Engineer: The target is nuclear transport factor 2 from a yeast of the Candida/Metschnikowiaceae group, and the site spans helices, strands and neighbouring loops. The binder is a nanobody.

Target sequence: MSVDFNTVATEFCNFYYQQFDNDRSQLGNLYREQSMLTFETSQLQGSKDIVEKLAGLPFAKVAHRISTLDAQPASPQGDILVMVTGELLIDEEQNAQRYSQVFHLIPDGSSYYVFNDIFRLNYS

Starting nanobody: DVQLVESGGGLVQAGGSLRLSCAASGFSLIYYNLYWGRQAPGKGREWVSGIRNVGGSTAYASSVKGRFTISRDNAKNTLYLQMNNLKPEDTALYYCVKEEIKFGLPASERSGNDYWGQGTQVTVSS

Folding the sequences together gives this model.
Amino acid sequence: MSVDFNTVATEFCNFYYQQFDNDRSQLGNLYREQSMLTFETSQLQGSKDIVEKLAGLPFAKVAHRISTLDAQPASPQGDILVMVTGELLIDEEQNAQRYSQVFHLIPDGSSYYVFNDIFRLNYS
Amino acid sequence: DVQLVESGGGLVQAGGSLRLSCAASGFSLIYYNLYWGRQAPGKGREWVSGIRNVGGSTAYASSVKGRFTISRDNAKNTLYLQMNNLKPEDTALYYCVKEEIKFGLPASERSGNDYWGQGTQVTVSS
């Protein structure tokens, strides 16, 4: 059964991964100066540094596949916490890499922006 | 299912006041921006006033600024428009609108996929 924060989270993740996989250099409008990304062990703050990190990742092709998506209100203020587990297919690799990602979405204008973004490859 | 039900319209003399209400169901106001639009006879739709889902910042068309006040009651899931000092040019069908979320797009690039209520008629006689 879908509720509002699940609907927003699902629409966000579908947009985010489609945009990431198509052209991750164009993700800047989803982040702000106060946004933080933890990508593996690297921590970055601000839309410019975050997008430079993502655009500079050493692969030409990527495809995200969501396995699970969970969402909750992050606070009574309308922000949303999203937890994703899934798989990445990178370039010509035979085996998918498994990952976990957390987004903290804050309402802004006609959209939401990512305040926190934590990404981890899952090692078995 | 999403529903927006406007009420509070009617016939009023110029200089008078009306308060419009919009009862929302099927979604929570806290996650979506809302606005009032209107359509005068034989005219296109006009944005009147908007209010953000969180933080409560408001905006008004220049033609109504200082006369109209938008507000929301999240506990009642209801949007309001207080209209004061009404003029004959305010005569229109007034709509409550749920704004489509546009991830990654500037506000100026909003699409026409917003959800519009049925409207409530406001008629201002001179």

Analyst: All structures and changes in binding here are computed, and none has been checked by measurement. Numbering runs sequentially along each chain, without an antibody scheme. Mutations are always in the binder, and each trial is compared with the reference, the best design so far.

Engineer: In CDR1, Ile30 grazes target Pro76, Gln77 and Gly78. Does I30L give better affinity than the starting design has?

Analyst: Yes, better predicted affinity, so it becomes the reference. Leu30 rests against target Gly78. Its different branching may suit that loop in this setting.

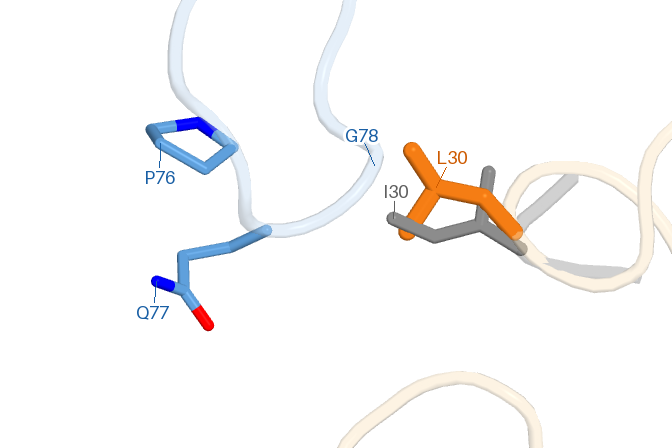
I30L beside target Pro76, Gln77 and Gly78, with the old side chain gray, the new one orange and target residues blue. Only one of the repeated predictions is pictured each time, with dashes for its possible hydrogen bonds; only those that persist from model to model count as bonds in the text.

Engineer: Binder Tyr32 lies against target Asp4 and Val8. Does Y32V weaken or strengthen the association?

Analyst: It is predicted to weaken it, and Tyr32 stays. No reliable pose emerges, but valine may be too short to cover this stretch of helix.

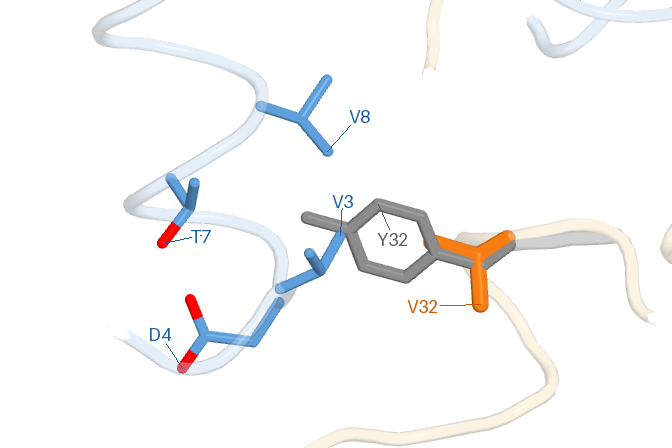
Y32V near target Asp4, Thr7 and Val8.

Engineer: Arg52 in CDR2 brushes target Gly109, while Ile101 in CDR3 contacts target Val8 and Tyr112. What is the consequence of R52E+I101L?

Analyst: Reduced binding in the model, so neither is kept. The placement is uncertain. Glutamate might be repelled by nearby target Asp108, though this trial cannot separate the mutations.

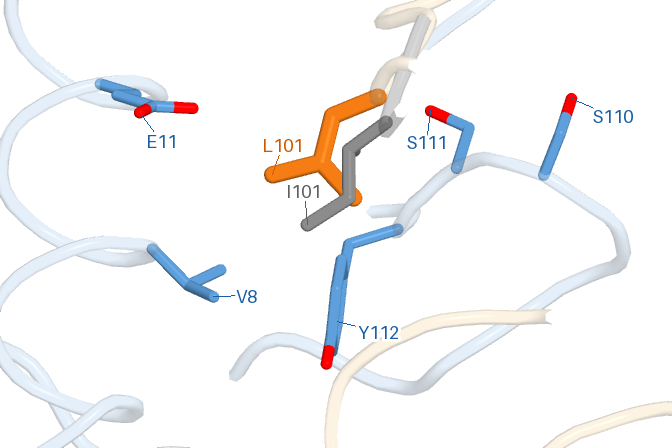
I101L among target Val8, Glu11 and Tyr112.

Engineer: Binder Asn33 hydrogen-bonds to the target's Gly109 backbone, and Tyr32 covers target Asp4 and Val8. Does Y32V+N33F improve affinity?

Analyst: No, predicted affinity is poorer, and the reference stands. There is no dependable pose. Y32V is already unfavorable alone, so the effect of Phe33 is unclear, although its side chain cannot make that hydrogen bond.

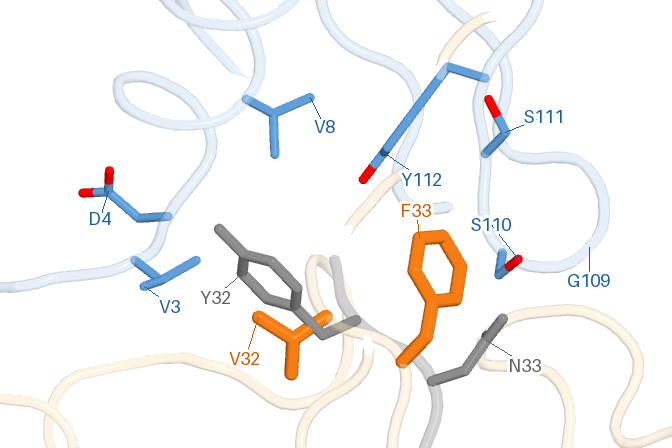
Y32V+N33F near target Asp4, Val8 and Gly109.

Engineer: Binder Val54 leans on target Pro107, and the binder's Gly104 backbone hydrogen-bonds to target Asn29. Does V54F+G104Y weaken or strengthen association?

Analyst: It weakens it greatly in the prediction and is dropped. The new contacts are unresolved. Either ring could crowd the interface, or CDR3 may need glycine's flexibility.

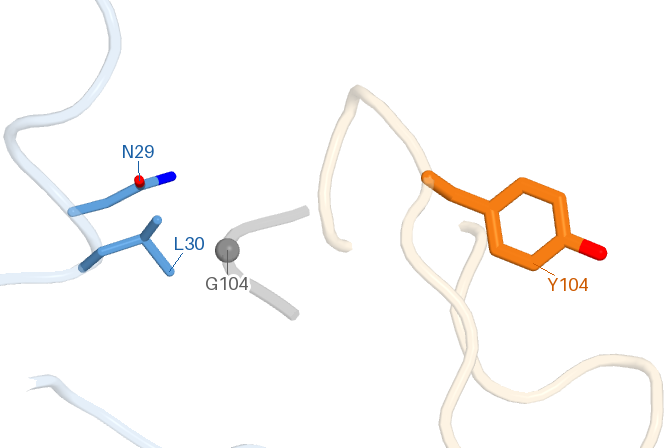
G104Y laid onto the earlier design's pose, near target Asn29 and Leu30.

Engineer: N33T+V54G changes the asparagine bonded to target Gly109 and the valine against target Pro107. How would you summarise its effect?

Analyst: Enhanced predicted binding, and both mutations join the reference. Thr33 contacts and hydrogen-bonds to target Ser110, while Gly54 only skims target Gln77 and Pro107. Binder Ile101 gains contact with target Ser111, but binder Lys102 loses its backbone bond to target Ser110. Smaller residues may let this target loop settle differently, though neither mutation can be credited alone.

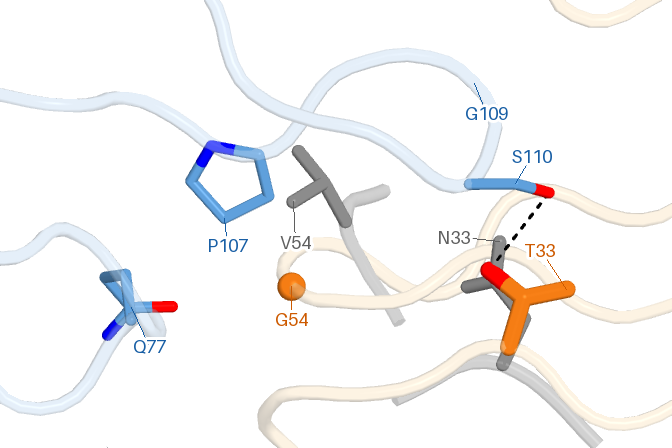
N33T+V54G with target Gln77, Pro107, Gly109 and Ser110.

Engineer: Binder Tyr31 nestles among target Asp4, Phe5, Gly78 and Ile80, its backbone hydrogen-bonded to target Tyr112. Binder Phe103 meets target Glu11, Phe12, Phe15 and Tyr112. Does Y31L+F103Q give better affinity?

Analyst: No, far poorer computed affinity, so both aromatics stay. No pose is trustworthy. Losing broad rings from largely nonpolar patches probably costs packing, in unknown shares.

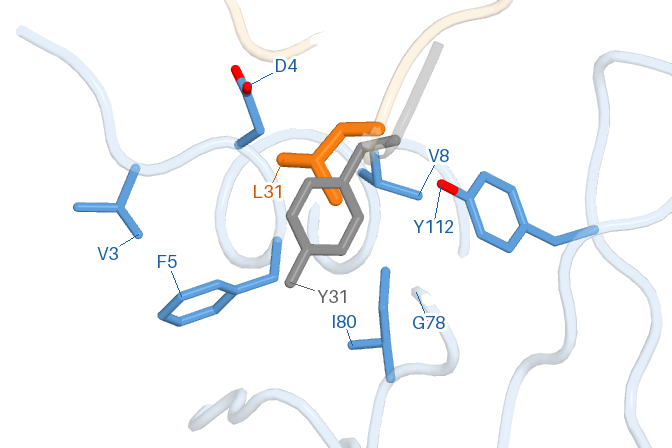
Y31L laid onto the earlier design's pose, near target Asp4, Phe5, Gly78 and Ile80.

Engineer: Binder Ile101 now touches target Val8, Ser111 and Tyr112. Does I101R weaken or strengthen association?

Analyst: It is predicted to weaken it sharply and is discarded. The geometry is uncertain, but a long, charged side chain probably fits poorly against valine and a tyrosine ring.

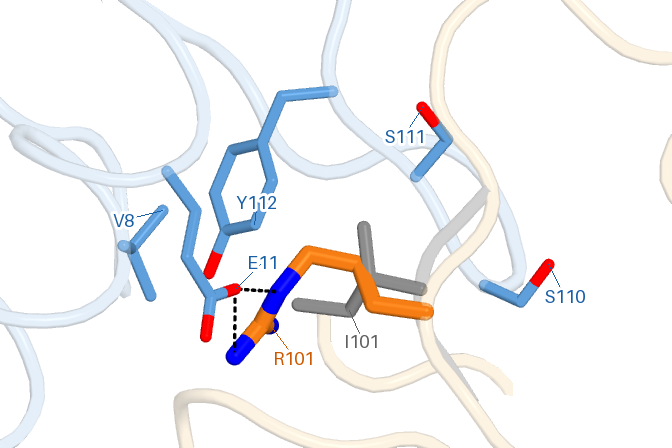
I101R among target Val8, Glu11, Ser111 and Tyr112.

Engineer: What does F103R do to binding, replacing the ring against target Glu11, Phe12, Phe15 and Tyr112?

Analyst: Modelled binding is greatly reduced, so Phe103 remains. The variant has no convincing placement. Any attraction to target Glu11 seemingly fails to repay the loss of aromatic packing.

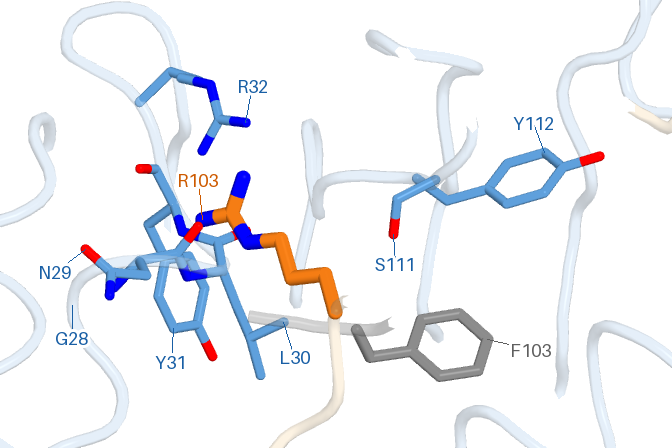
F103R laid onto the earlier design's pose, near target Asn29, Ser111 and Tyr112.

Engineer: Binder Ile101 meets target Val8, Ser111 and Tyr112, while binder Asn113, also in CDR3, has no lasting contact. Does I101L+N113S improve affinity?

Analyst: No, predicted affinity is about equal, so the reference stands. Leu101 retains target Val8 and Tyr112, and Ser113 stays unengaged. Hydrogen bonds rearrange elsewhere, including the loss of binder Gly104's bond to target Asn29. Leucine seems a tolerable hydrophobic substitute.

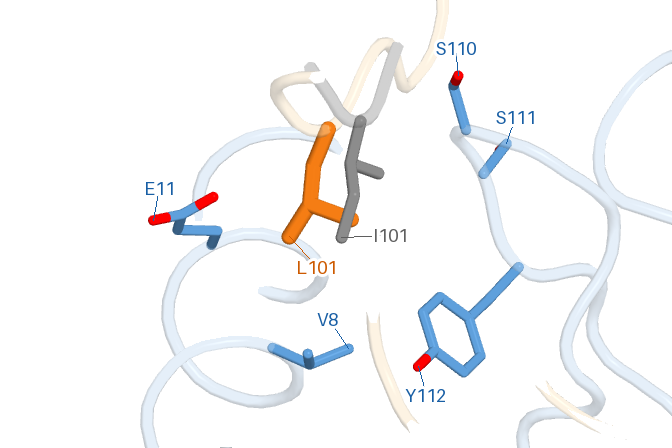
I101L beside target Val8, Ser111 and Tyr112.

Engineer: Asn53 in CDR2 touches target Pro107 and hydrogen-bonds to the target's Ser111 backbone. Binder Ile101 still meets target Val8, Ser111 and Tyr112. Does N53M+I101Q weaken or strengthen association?

Analyst: It greatly weakens predicted association and is dropped. New contacts cannot be assigned reliably. Methionine lacks asparagine's hydrogen-bonding amide, and glutamine brings polarity to a greasy patch, so either could be responsible.

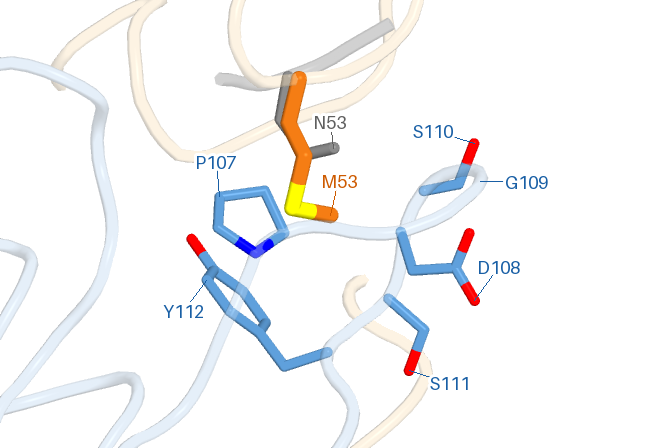
N53M laid onto the earlier design's pose, near target Pro107, Gly109 and Ser111.

Engineer: Binder Leu30 rests on target Gly78. What is the consequence of reverting it with L30I?

Analyst: Essentially unaltered predicted binding, so Leu30 stays. Ile30 contacts target Gln77 and Gly78, and binder Ser28 gains a hydrogen bond to target Asp4. Leucine's earlier advantage may depend on its surroundings.

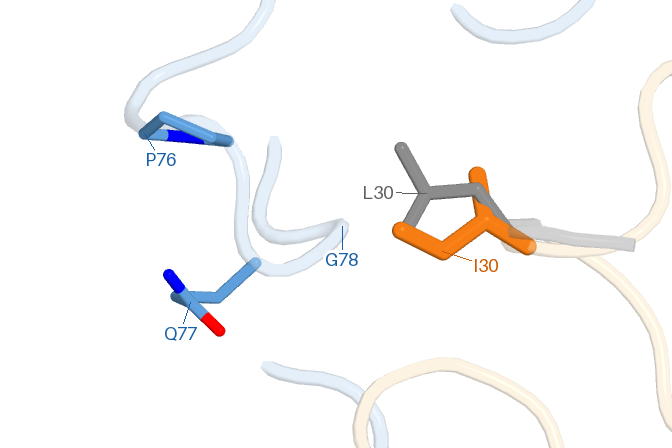
L30I beside target Pro76, Gln77 and Gly78.

Engineer: Binder Tyr31 contacts target Asp4, Phe5, Gly78, Ile80 and Tyr112. Does Y31R give better affinity?

Analyst: No, far poorer predicted affinity, and Tyr31 stays. The pose is unresolved, but arginine probably cannot replace the ring's packing, even with an aspartate nearby.

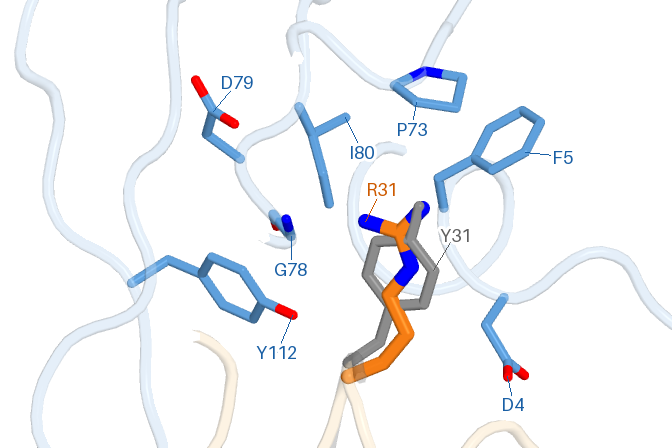
Y31R laid onto the earlier design's pose, near target Asp4, Phe5 and Ile80.

Engineer: Binder Tyr32 covers target Asp4 and Val8, and binder Ile101 meets target Val8, Ser111 and Tyr112. Does Y32W+I101L weaken or strengthen association?

Analyst: It strengthens it in the model and becomes the reference. Trp32 hydrogen-bonds to target Asp4 and touches target Thr7, while Leu101 keeps target Val8 and Tyr112. Binder Arg52 gains a salt bridge to target Asp108, although some contacts with target Ser110 and Tyr112 disappear. Tryptophan's broad ring and NH donor plausibly help, but no trial so far tests Y32W alone.

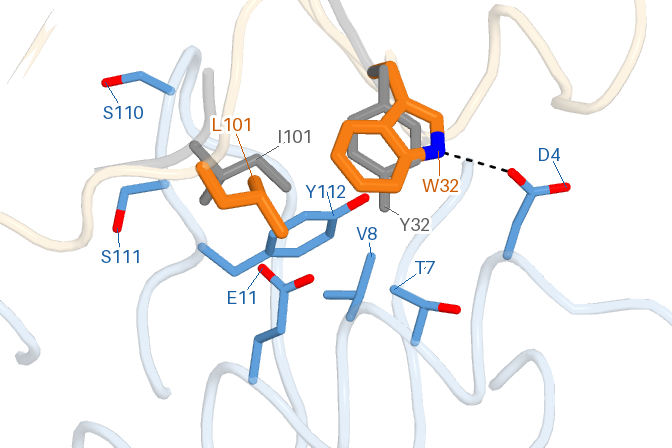
Y32W+I101L with target Asp4, Thr7, Val8 and Tyr112.

Engineer: Binder Arg52 now pairs with target Asp108 and touches target Gly109. How would you summarise R52H?

Analyst: Greatly reduced predicted binding, so Arg52 stays. His52 keeps target Gly109 but loses the salt bridge, probably because it is shorter and mostly uncharged. Binder Asn53 also loses its hold on target Gly109.

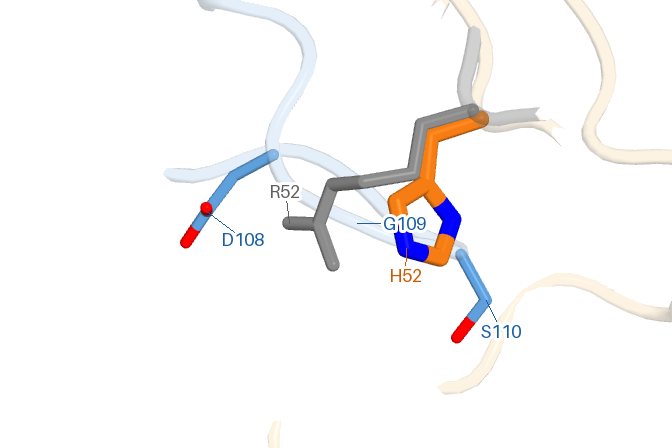
R52H beside target Asp108, Gly109 and Ser110.

Engineer: Binder Asn53 touches target Pro107 and Gly109 and hydrogen-bonds to the target backbone at Asp108, Gly109 and Ser111. Does N53S improve affinity?

Analyst: No, computed affinity is poorer, and Asn53 stays. Ser53 only grazes the loop, apparently too short to sustain those bonds.

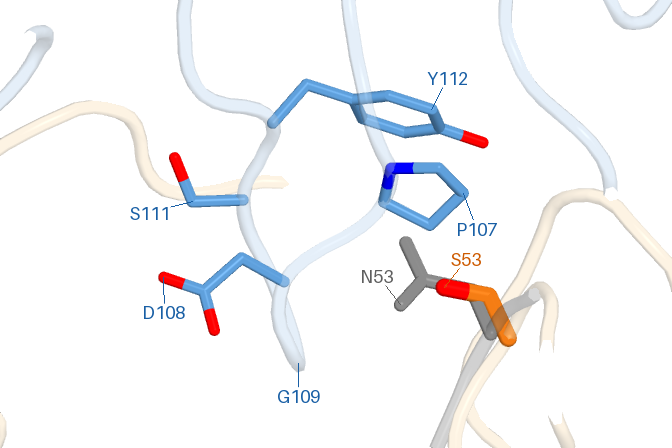
N53S near target Pro107, Asp108, Gly109 and Ser111.

Engineer: Which design is best overall?

Analyst: The one carrying I30L+Y32W+N33T+V54G+I101L, predicted to bind far better than the start.

Final sequence: DVQLVESGGGLVQAGGSLRLSCAASGFSLLYWTLYWGRQAPGKGREWVSGIRNGGGSTAYASSVKGRFTISRDNAKNTLYLQMNNLKPEDTALYYCVKEELKFGLPASERSGNDYWGQGTQVTVSS

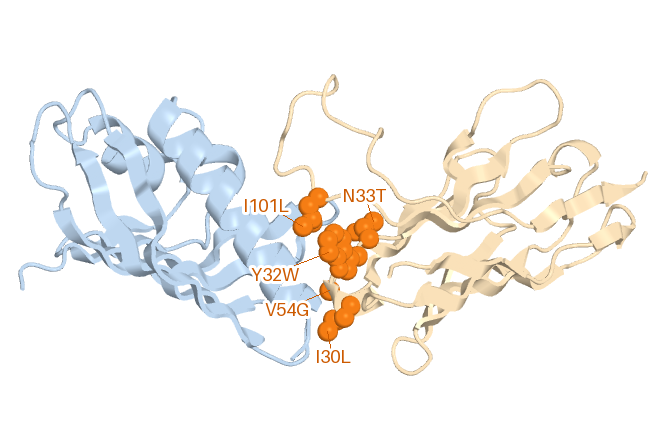
The final complex, with the target pale blue, the binder pale orange and side chains that differ from the start as orange spheres.

Engineer: What does this target want from a binder?

Analyst: The predictions favor aromatics at binder positions 31, 32 and 103, and isoleucine or leucine at 101, against the helices and nearby nonpolar surface. Along the target's Asp108 to Ser111 turn, they favor binder Arg52 for its salt bridge and Asn53 for bonds to the backbone. Binder Thr33 and Gly54 are favored as a pair, and position 30 accepts leucine or isoleucine. The predictions disfavor arginine at 31, 101 or 103, shorter replacements at 32, 52 or 53, and bulky rings at 54 and 104 together.